An arginine stood out in this site on polyketide hydroxylase. In the starting complex, one helix of a 75-residue minibinder met it in two ways, pairing with its charge and laying further side chains against it. Around it lay a phenylalanine, several acidic residues and a partly nonpolar patch that received a tryptophan from the binder. All structures and binding effects described here were predicted by computation, and none was measured.

Target sequence: MVGADPDTAVVPDGVVLNGEPGSRAPHLWMRRGGARISTLDLYERAMVLLSSESGGWHAAGAEVAASLSVPLDSYRVGAGTGADLAPEPGPEWAAAHGITPSGAVLVRPDGFVAWRHEGESADPAKSLREAVTRVLSRD

Starting binder: MSAAHRRARRRLLRKLSPADRKIWRIYERALRRRRKAFPPGIKKYEVILHKATKVLLSRNPELLLDMWEVLMTAR

Predicted starting complex, target first:
Amino acid sequence: MVGADPDTAVVPDGVVLNGEPGSRAPHLWMRRGGARISTLDLYERAMVLLSSESGGWHAAGAEVAASLSVPLDSYRVGAGTGADLAPEPGPEWAAAHGITPSGAVLVRPDGFVAWRHEGESADPAKSLREAVTRVLSRD
Amino acid sequence: MSAAHRRARRRLLRKLSPADRKIWRIYERALRRRRKAFPPGIKKYEVILHKATKVLLSRNPELLLDMWEVLMTAR
């Protein structure tokens, strides 16, 4: 459309892509092995859990996926050899999702943030199971 | 397009009203364009995807898993 301003598309007031549940997850560049990917490429495949290399969230993701028989992919984000995704220079990934590095964010297959936990959990598997169960029961 | 995707999509469309089928096609078009866009996360596609999803799920809350199945089998 000639003359259309791309910023005039209707955007709901107060929508900020900062990882708030009920909003779409933000784009971030990551490296997965030797390849550059957008975090948006992870969605539309399964439910996704993003967390750091520590804090027990990754193991909790595997446990919950198995026990609930749901397609849930868990990615550890960080610079270490145990990470699944390495962030590129730019916005810090945990802050971009409104969590600390010890937290986790759960994203639906449609790209919406379902749930986040700001920091550590005493029982990450219980925390995550409750979140996933709530997401699925809304069906 | 895989056979699983075709089956999932047909199943979803059969359950949607004619008006909501139009919204679903708008969603699908925006998603294809978003995946081809550079850089990723272009605001106009994210807004379309956000609004279409909200409308579809508010009117068809029972179809969440059907919609996810279409998305997950499209790849």

The arginine was the target's Arg24. Each trial made one or more replacements in the running best, initially the starting binder, and was compared with it.

## Trial 1: E46R

Glu46, in the binder's third helix, formed a salt bridge with target Arg24. The E46R replacement was predicted to reduce affinity sharply and was dropped. The variant had no reliable bound arrangement, but a likely cause was the exchange of an attractive ion pair for two neighboring positive charges.

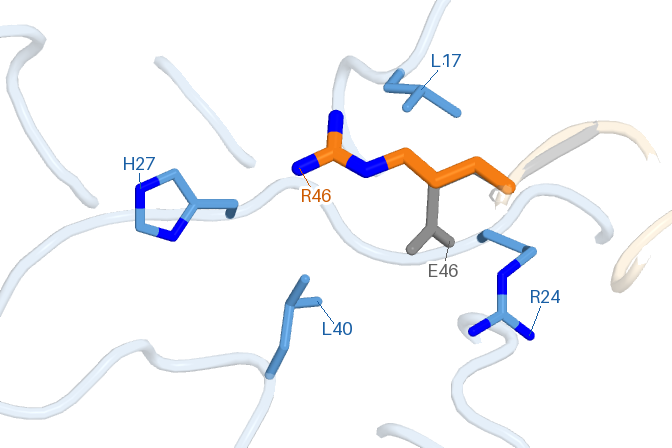
E46R, overlaid on the earlier pose near target Arg24 and Leu40, with the old side chain gray, the new one orange and target residues blue. Each close-up shows one of several predicted models, with close polar atoms joined by dashes; the discussion ignores those that don't recur across predictions.

## Trial 2: P40E, K51F and T53V

In the third helix, Pro40 had no lasting target contact, Lys51 lay against target Pro12, and Thr53 against target Phe112. Modelling P40E, K51F and T53V together suggested much poorer binding, and the set was discarded. No dependable pose emerged, and the loss could not be assigned to any one replacement.

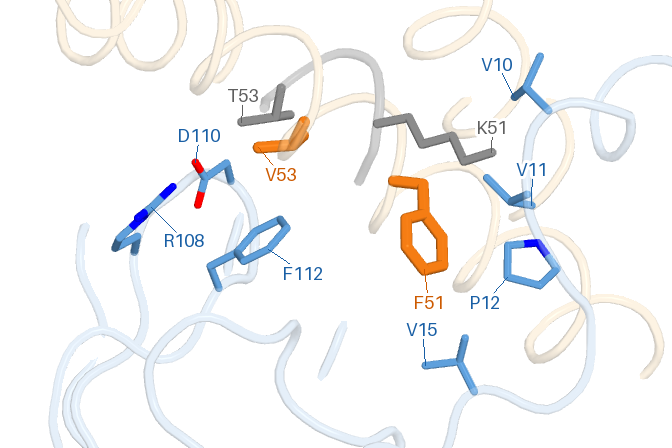
K51F and T53V, with target Pro12, Val15 and Phe112.

## Trial 3: V47I, T53P and M72F

Binder Val47 touched target Val11, Thr53 touched Phe112, and Met72, in the fourth helix, rested on Arg45, Ala46, Pro71 and Pro109. Once V47I, T53P and M72F were introduced, the design became a far weaker binder in the prediction and was set aside. Its placement was uncertain. Proline lacks the amide hydrogen needed in mid-helix, making T53P a suspect, although either larger side chain might also have crowded the interface.

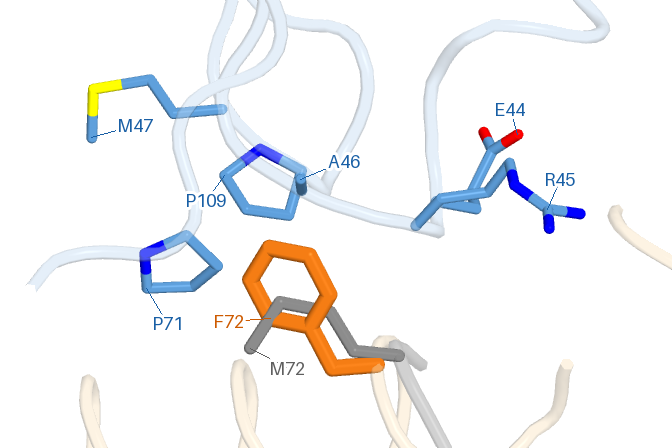
M72F, overlaid on the earlier pose beside target Arg45, Ala46 and Pro109.

## Trial 4: R35K, K44V and E46Y

Binder Arg35 grazed target Glu44, binder Lys44 had no regular partner, and Glu46 paired with target Arg24. R35K, K44V and E46Y rendered the modelled binder much less sticky, and none was kept. There was no trustworthy pose to inspect. Removing the acid at position 46 was a plausible cause, though it was not isolated here.

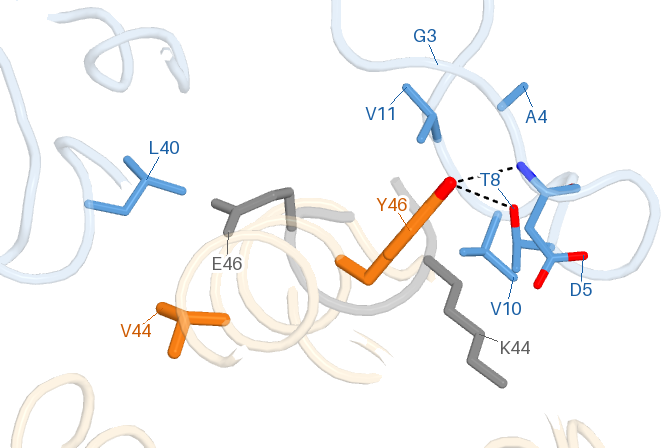
E46Y and K44V, with target Asp5, Val11 and Leu40.

## Trial 5: Y27H

Tyr27, in the binder's second helix, only brushed target Asp110. The Y27H variant looked like a far worse binder than the running best in the calculation and was rejected. It found no convincing pose. So slight a contact did not explain the loss; the tyrosine may have supported the binder's own fold.

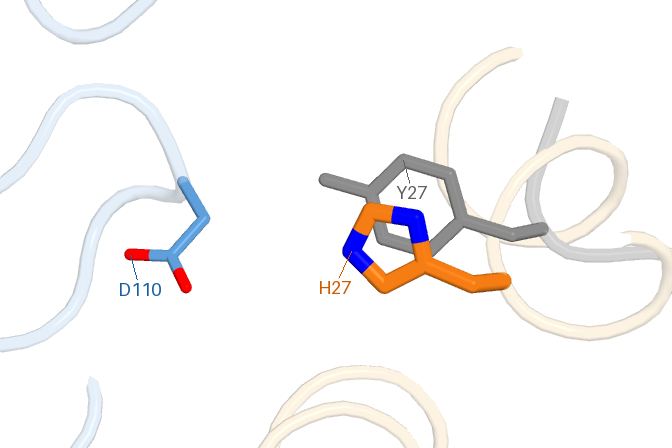
Y27H beside target Asp110.

## Trial 6: R34Q and P40N

Arg34, in the second helix, lay along target Leu40 and bridged to Glu44, despite the like charge of Arg24 nearby. Binder Pro40 made no sustained contact. The R34Q and P40N pair was predicted to lower affinity greatly and was not retained. The binding mode was unresolved. Glutamine would have forfeited the salt bridge, but losing the rigid proline could also have mattered.

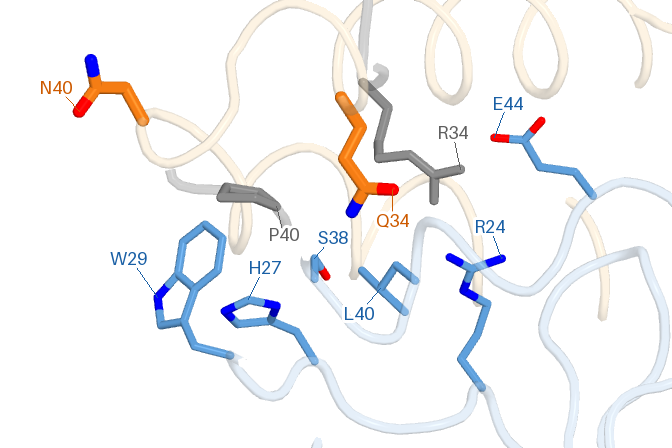
R34Q and P40N, with target Arg24, Trp29, Leu40 and Glu44.

## Trial 7: R33K and P39E

Neither Arg33, in the second helix, nor Pro39, in the following loop, engaged the target consistently. Modelling R33K with P39E suggested better binding, and this variant became the running best.

Lys33 formed a salt bridge with target Asp5, while Glu39 lay against target His27 and hydrogen-bonded to it. Binder Glu46 also settled against Arg24, whereas binder Leu31 and Phe38 lost their contacts with target Glu44 and Trp29. The new polar pairings presumably outweighed these losses, though their separate shares were unknown.

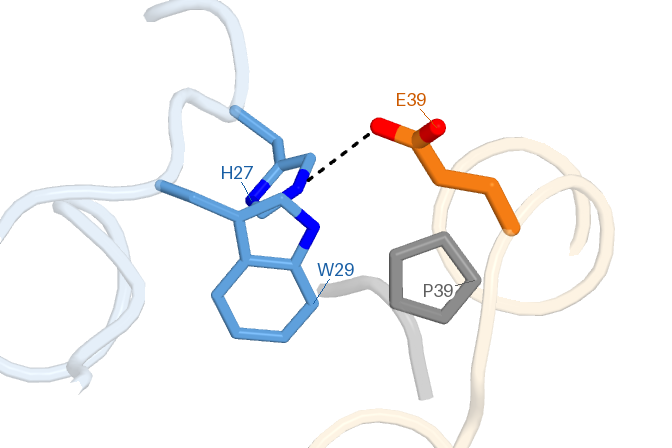
P39E near target His27 and Trp29, with the old binder overlaid on the new pose.

## Trial 8: E39K and K51I

Binder Glu39 now hydrogen-bonded to target His27, and Lys51 leaned on Val15. With E39K and K51I in place, the design was expected to bind far more weakly, so both were dropped. No credible pose resulted. Lysine could not accept a hydrogen bond as glutamate could, and isoleucine removed a positive charge near target Asp13; either might have been costly.

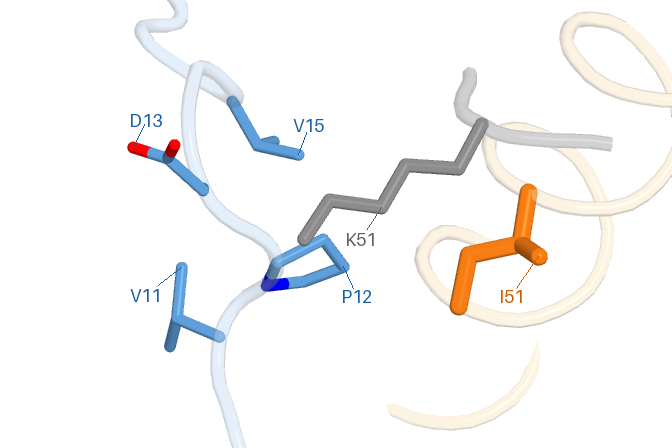
K51I, with target Pro12, Asp13 and Val15.

## Trial 9: E46F

Binder Glu46 touched target Arg24 and Leu40 and kept its salt bridge to the arginine. E46F left the binder much less sticky in the model and was discarded. The variant could not be placed reliably. Aromatic rings can stack on arginine, but arginine, tyrosine and phenylalanine at position 46 had all accompanied large losses, suggesting that the negative charge was what counted.

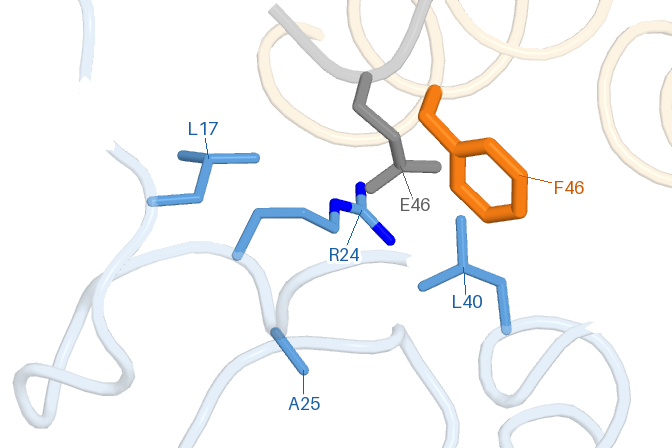
E46F, with target Leu17, Arg24 and Leu40.

## Trial 10: R25F

Arg25, in the binder's second helix, had no persistent contact with the target. The R25F variant looked like a far better binder in the prediction and became the running best. Phe25 made no persistent contact either, so the interface did not explain the gain. The ring may have steadied the helical bundle, or removing one of many positive charges may have eased repulsion.

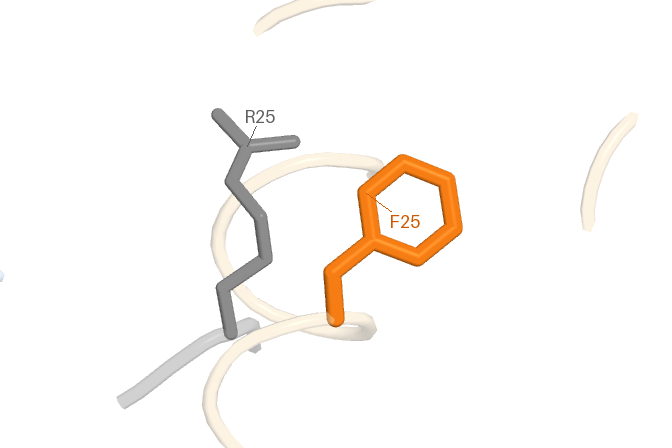
R25F, with no target residue close enough to be drawn.

## Trial 11: L49R

Leu49, in the third helix, rested against target Arg24. The L49R replacement cut predicted affinity steeply and was not kept. Arg49 reached target Glu44 to form a salt bridge but also stood close to Arg24, while binder Arg34 was no longer near that residue. The new ion pair apparently could not repay the exchange of a nonpolar neighbor of Arg24 for a like charge.

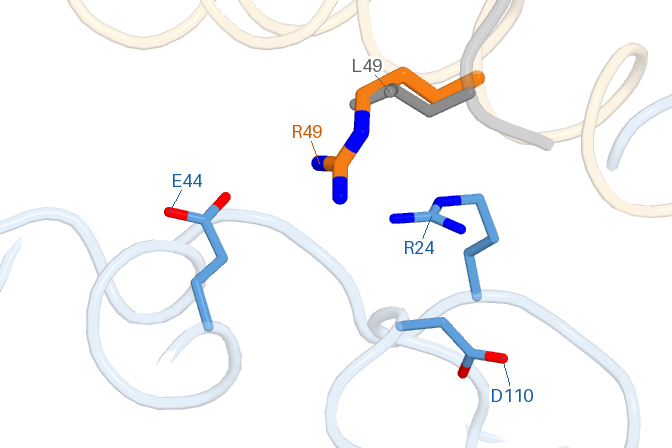
L49R, with target Arg24, Glu44 and Asp110.

## Trial 12: E39H and L65F

Binder Glu39 lay against target His27, and Leu65, in the fourth helix, just reached Leu136. Modelling E39H with L65F suggested essentially unchanged binding, and the running best stayed as it was. His39 had no stable partner, whereas the larger Phe65 sat against Leu136. A loss and a gain may have cancelled, or both effects may have been small.

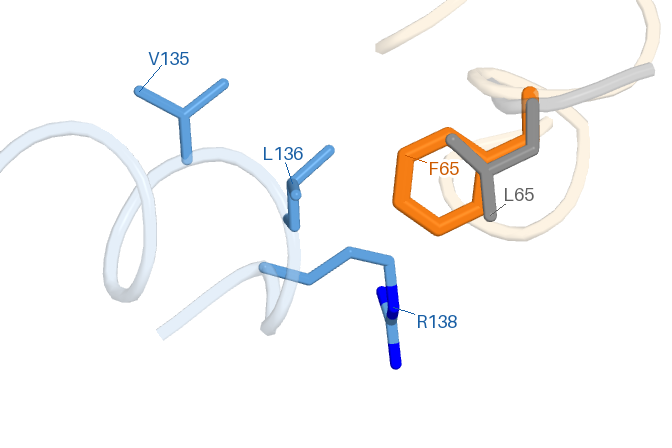
L65F, with target Val135, Leu136 and Arg138.

## Trial 13: R34Y

Binder Arg34 now bridged to both Asp41 and Glu44 of the target, while lying along Leu40 and near Arg24. Once R34Y was introduced, the computed binding became far weaker, and the replacement was rejected. No well-defined complex was obtained. Tyrosine offered nonpolar surface for Leu40 but no charge for the two acids, which probably mattered more than relieving repulsion from Arg24.

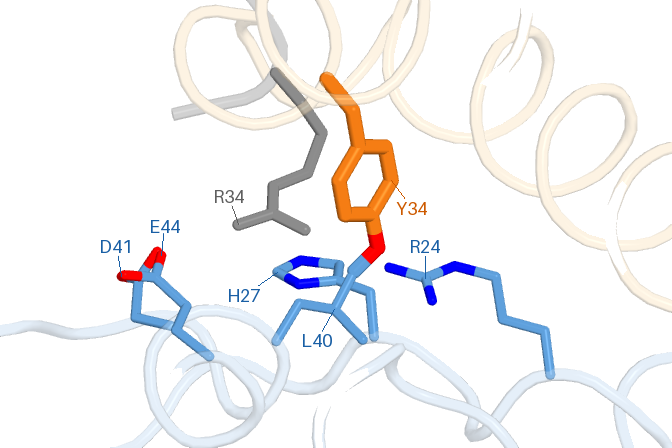
R34Y, with target Arg24, Leu40, Asp41 and Glu44.

## Trial 14: R34E, R35K and L64M

Binder Arg34 paired with target Asp41 and Glu44, Arg35 also paired with Glu44, and Leu64 skimmed Arg108, Asp110 and Val135. R34E, R35K and L64M made the binder much less sticky by prediction and were set aside. The pose was again uncertain. Glutamate at position 34 would have faced two acids, a likely penalty consistent with the other variants lacking Arg34, though the accompanying replacements could have contributed.

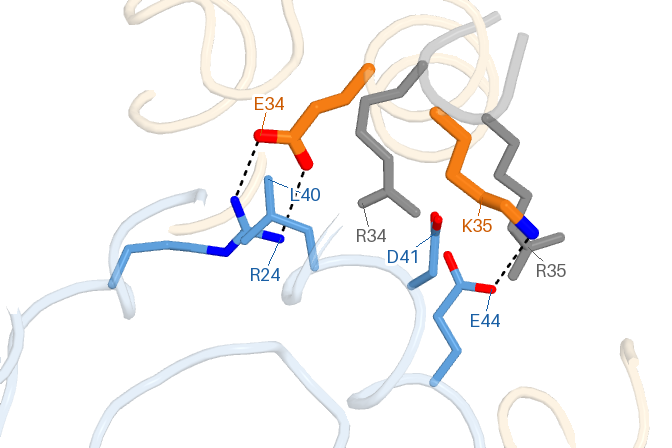
R34E and R35K, with target Arg24, Asp41 and Glu44.

## Trial 15: L31H and R59F

Binder Leu31 made only glancing contact with target Glu44, and Arg59, in the third helix, had no regular partner. The variant carrying L31H and R59F looked far worse than the running best in predicted binding and was dropped. It gave no reliable pose, and the old contacts offered little explanation. A polar histidine might have disturbed packing between the binder's helices.

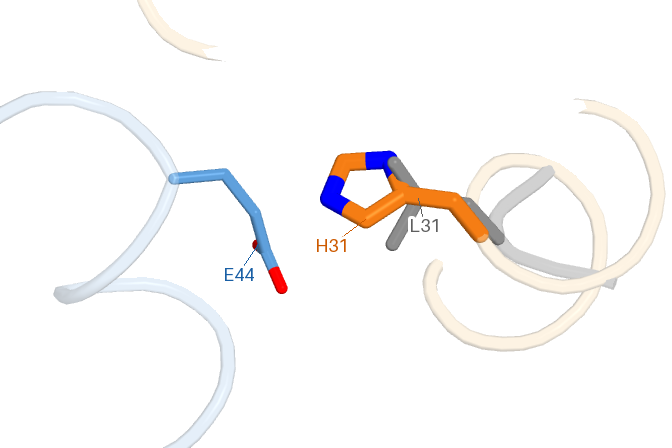
L31H, overlaid on the earlier pose beside target Glu44.

## Trial 16: K43Q, L65F and A74G

Binder Lys43, in the third helix, and Ala74, near the chain's end, had no lasting contacts, while Leu65 brushed target Leu136. Together, K43Q, L65F and A74G enhanced predicted affinity, and all three entered the running best.

Gln43 lay against target Val11, Phe65 met Leu136 and Asp139, and Gly74 remained without a partner. Binder Leu71 gained contact with target Glu44, while Arg34 lost its bridge to Asp41. Wider contact at the edges of the site probably helped, but no replacement could be credited alone, particularly as L65F had earlier been part of a neutral pair.

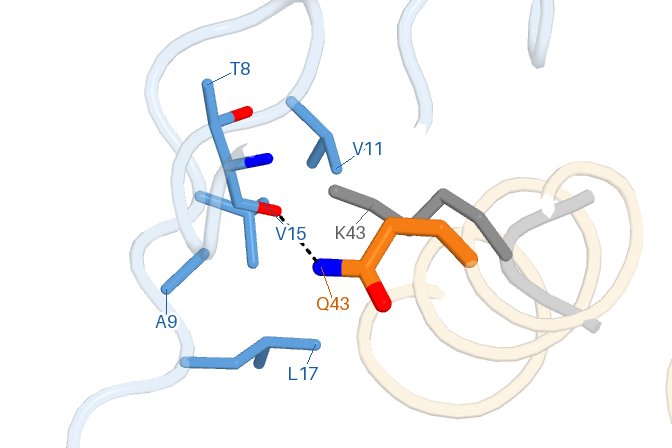
K43Q, with target Ala9, Val11 and Val15.

## Trial 17: P40I

Pro40, at the start of the binder's third helix, still had no consistent target contact. Modelling P40I suggested much poorer binding, so the proline stayed. Ile40 found no partner either, but neighboring Glu39 lost its hold on target His27, and binder Lys51 gave up a salt bridge with Asp13 while gaining contact with Pro12. Proline likely set the geometry of the loop and helix, an inference consistent with the earlier losses in variants containing P40E or P40N.

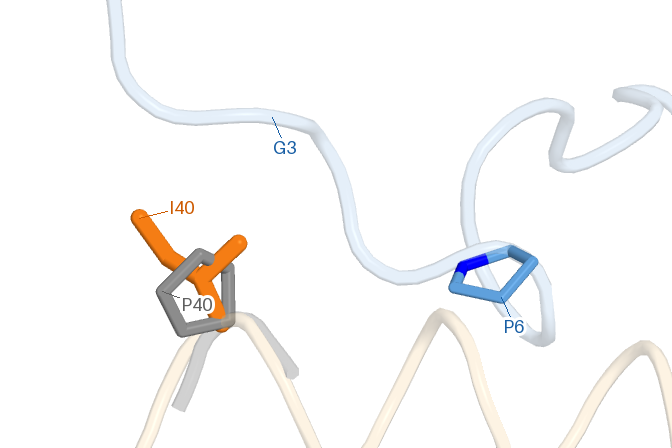
P40I, with target Gly3 and Pro6.

## Trial 18: L64F, F65M and L71F

In the fourth helix, Leu64 grazed target Arg108 and Asp110, Phe65 touched Leu136 and Asp139, and Leu71 lay against Glu44 and Asp110. With L64F, F65M and L71F introduced, the design became a far weaker binder in the model, and the set was discarded. No dependable pose was found. Two new rings may have crowded this face, or losing the ring at position 65 may have hurt.

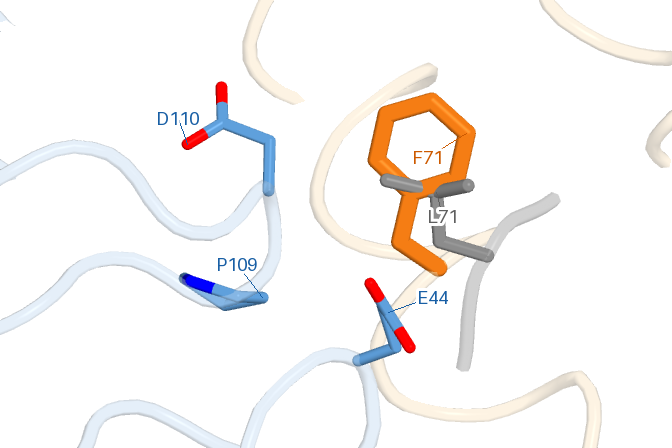
L71F, overlaid on the earlier pose near target Glu44, Pro109 and Asp110.

## What the target favored

The best design overall came from trial 16 and carried R25F, R33K, P39E, K43Q, L65F and A74G. It was predicted to bind far better than the starting binder, with a confidently modelled interface, although the bridge from Lys33 to target Asp5 was no longer evident.

Final binder: MSAAHRRARRRLLRKLSPADRKIWFIYERALRKRRKAFEPGIQKYEVILHKATKVLLSRNPELLFDMWEVLMTGR

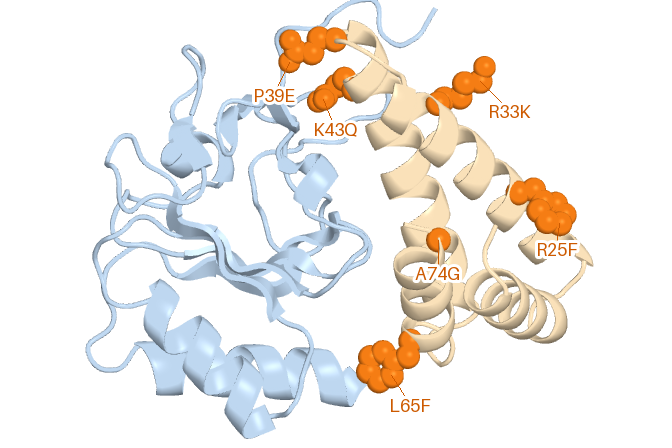
The final complex, with the target pale blue, the binder pale orange and side chains differing from the start as orange spheres.

The predictions favored complementary charges around target Arg24: an acid at binder position 46 to pair with it, a nonpolar leucine at 49 beside it, and arginine at 34 reaching past Leu40 to Glu44. Binder Arg35 and Arg75 also paired with Glu44, Lys51 paired with Asp13, and Glu39 hydrogen-bonded to His27.

Close packing supplied the rest. Binder Gln43 and Val47 covered target Val11, while His50, Thr53 and Lys54 gathered around Phe112. Binder Trp68 lay among Met47, Arg108, Pro109 and Val135 and hydrogen-bonded to Asp110, flanked by Phe65, Leu71 and Met72. These contacts described the final model, but none of these residues was varied alone.

The predictions also favored Phe25, Tyr27 and Pro40, which had little or no target contact and may have shaped the binder itself. They argued against removing the charge at binder position 34 or 46, placing a positive charge at 46 or 49 beside Arg24, and treating a residue as dispensable merely because it did not touch the target.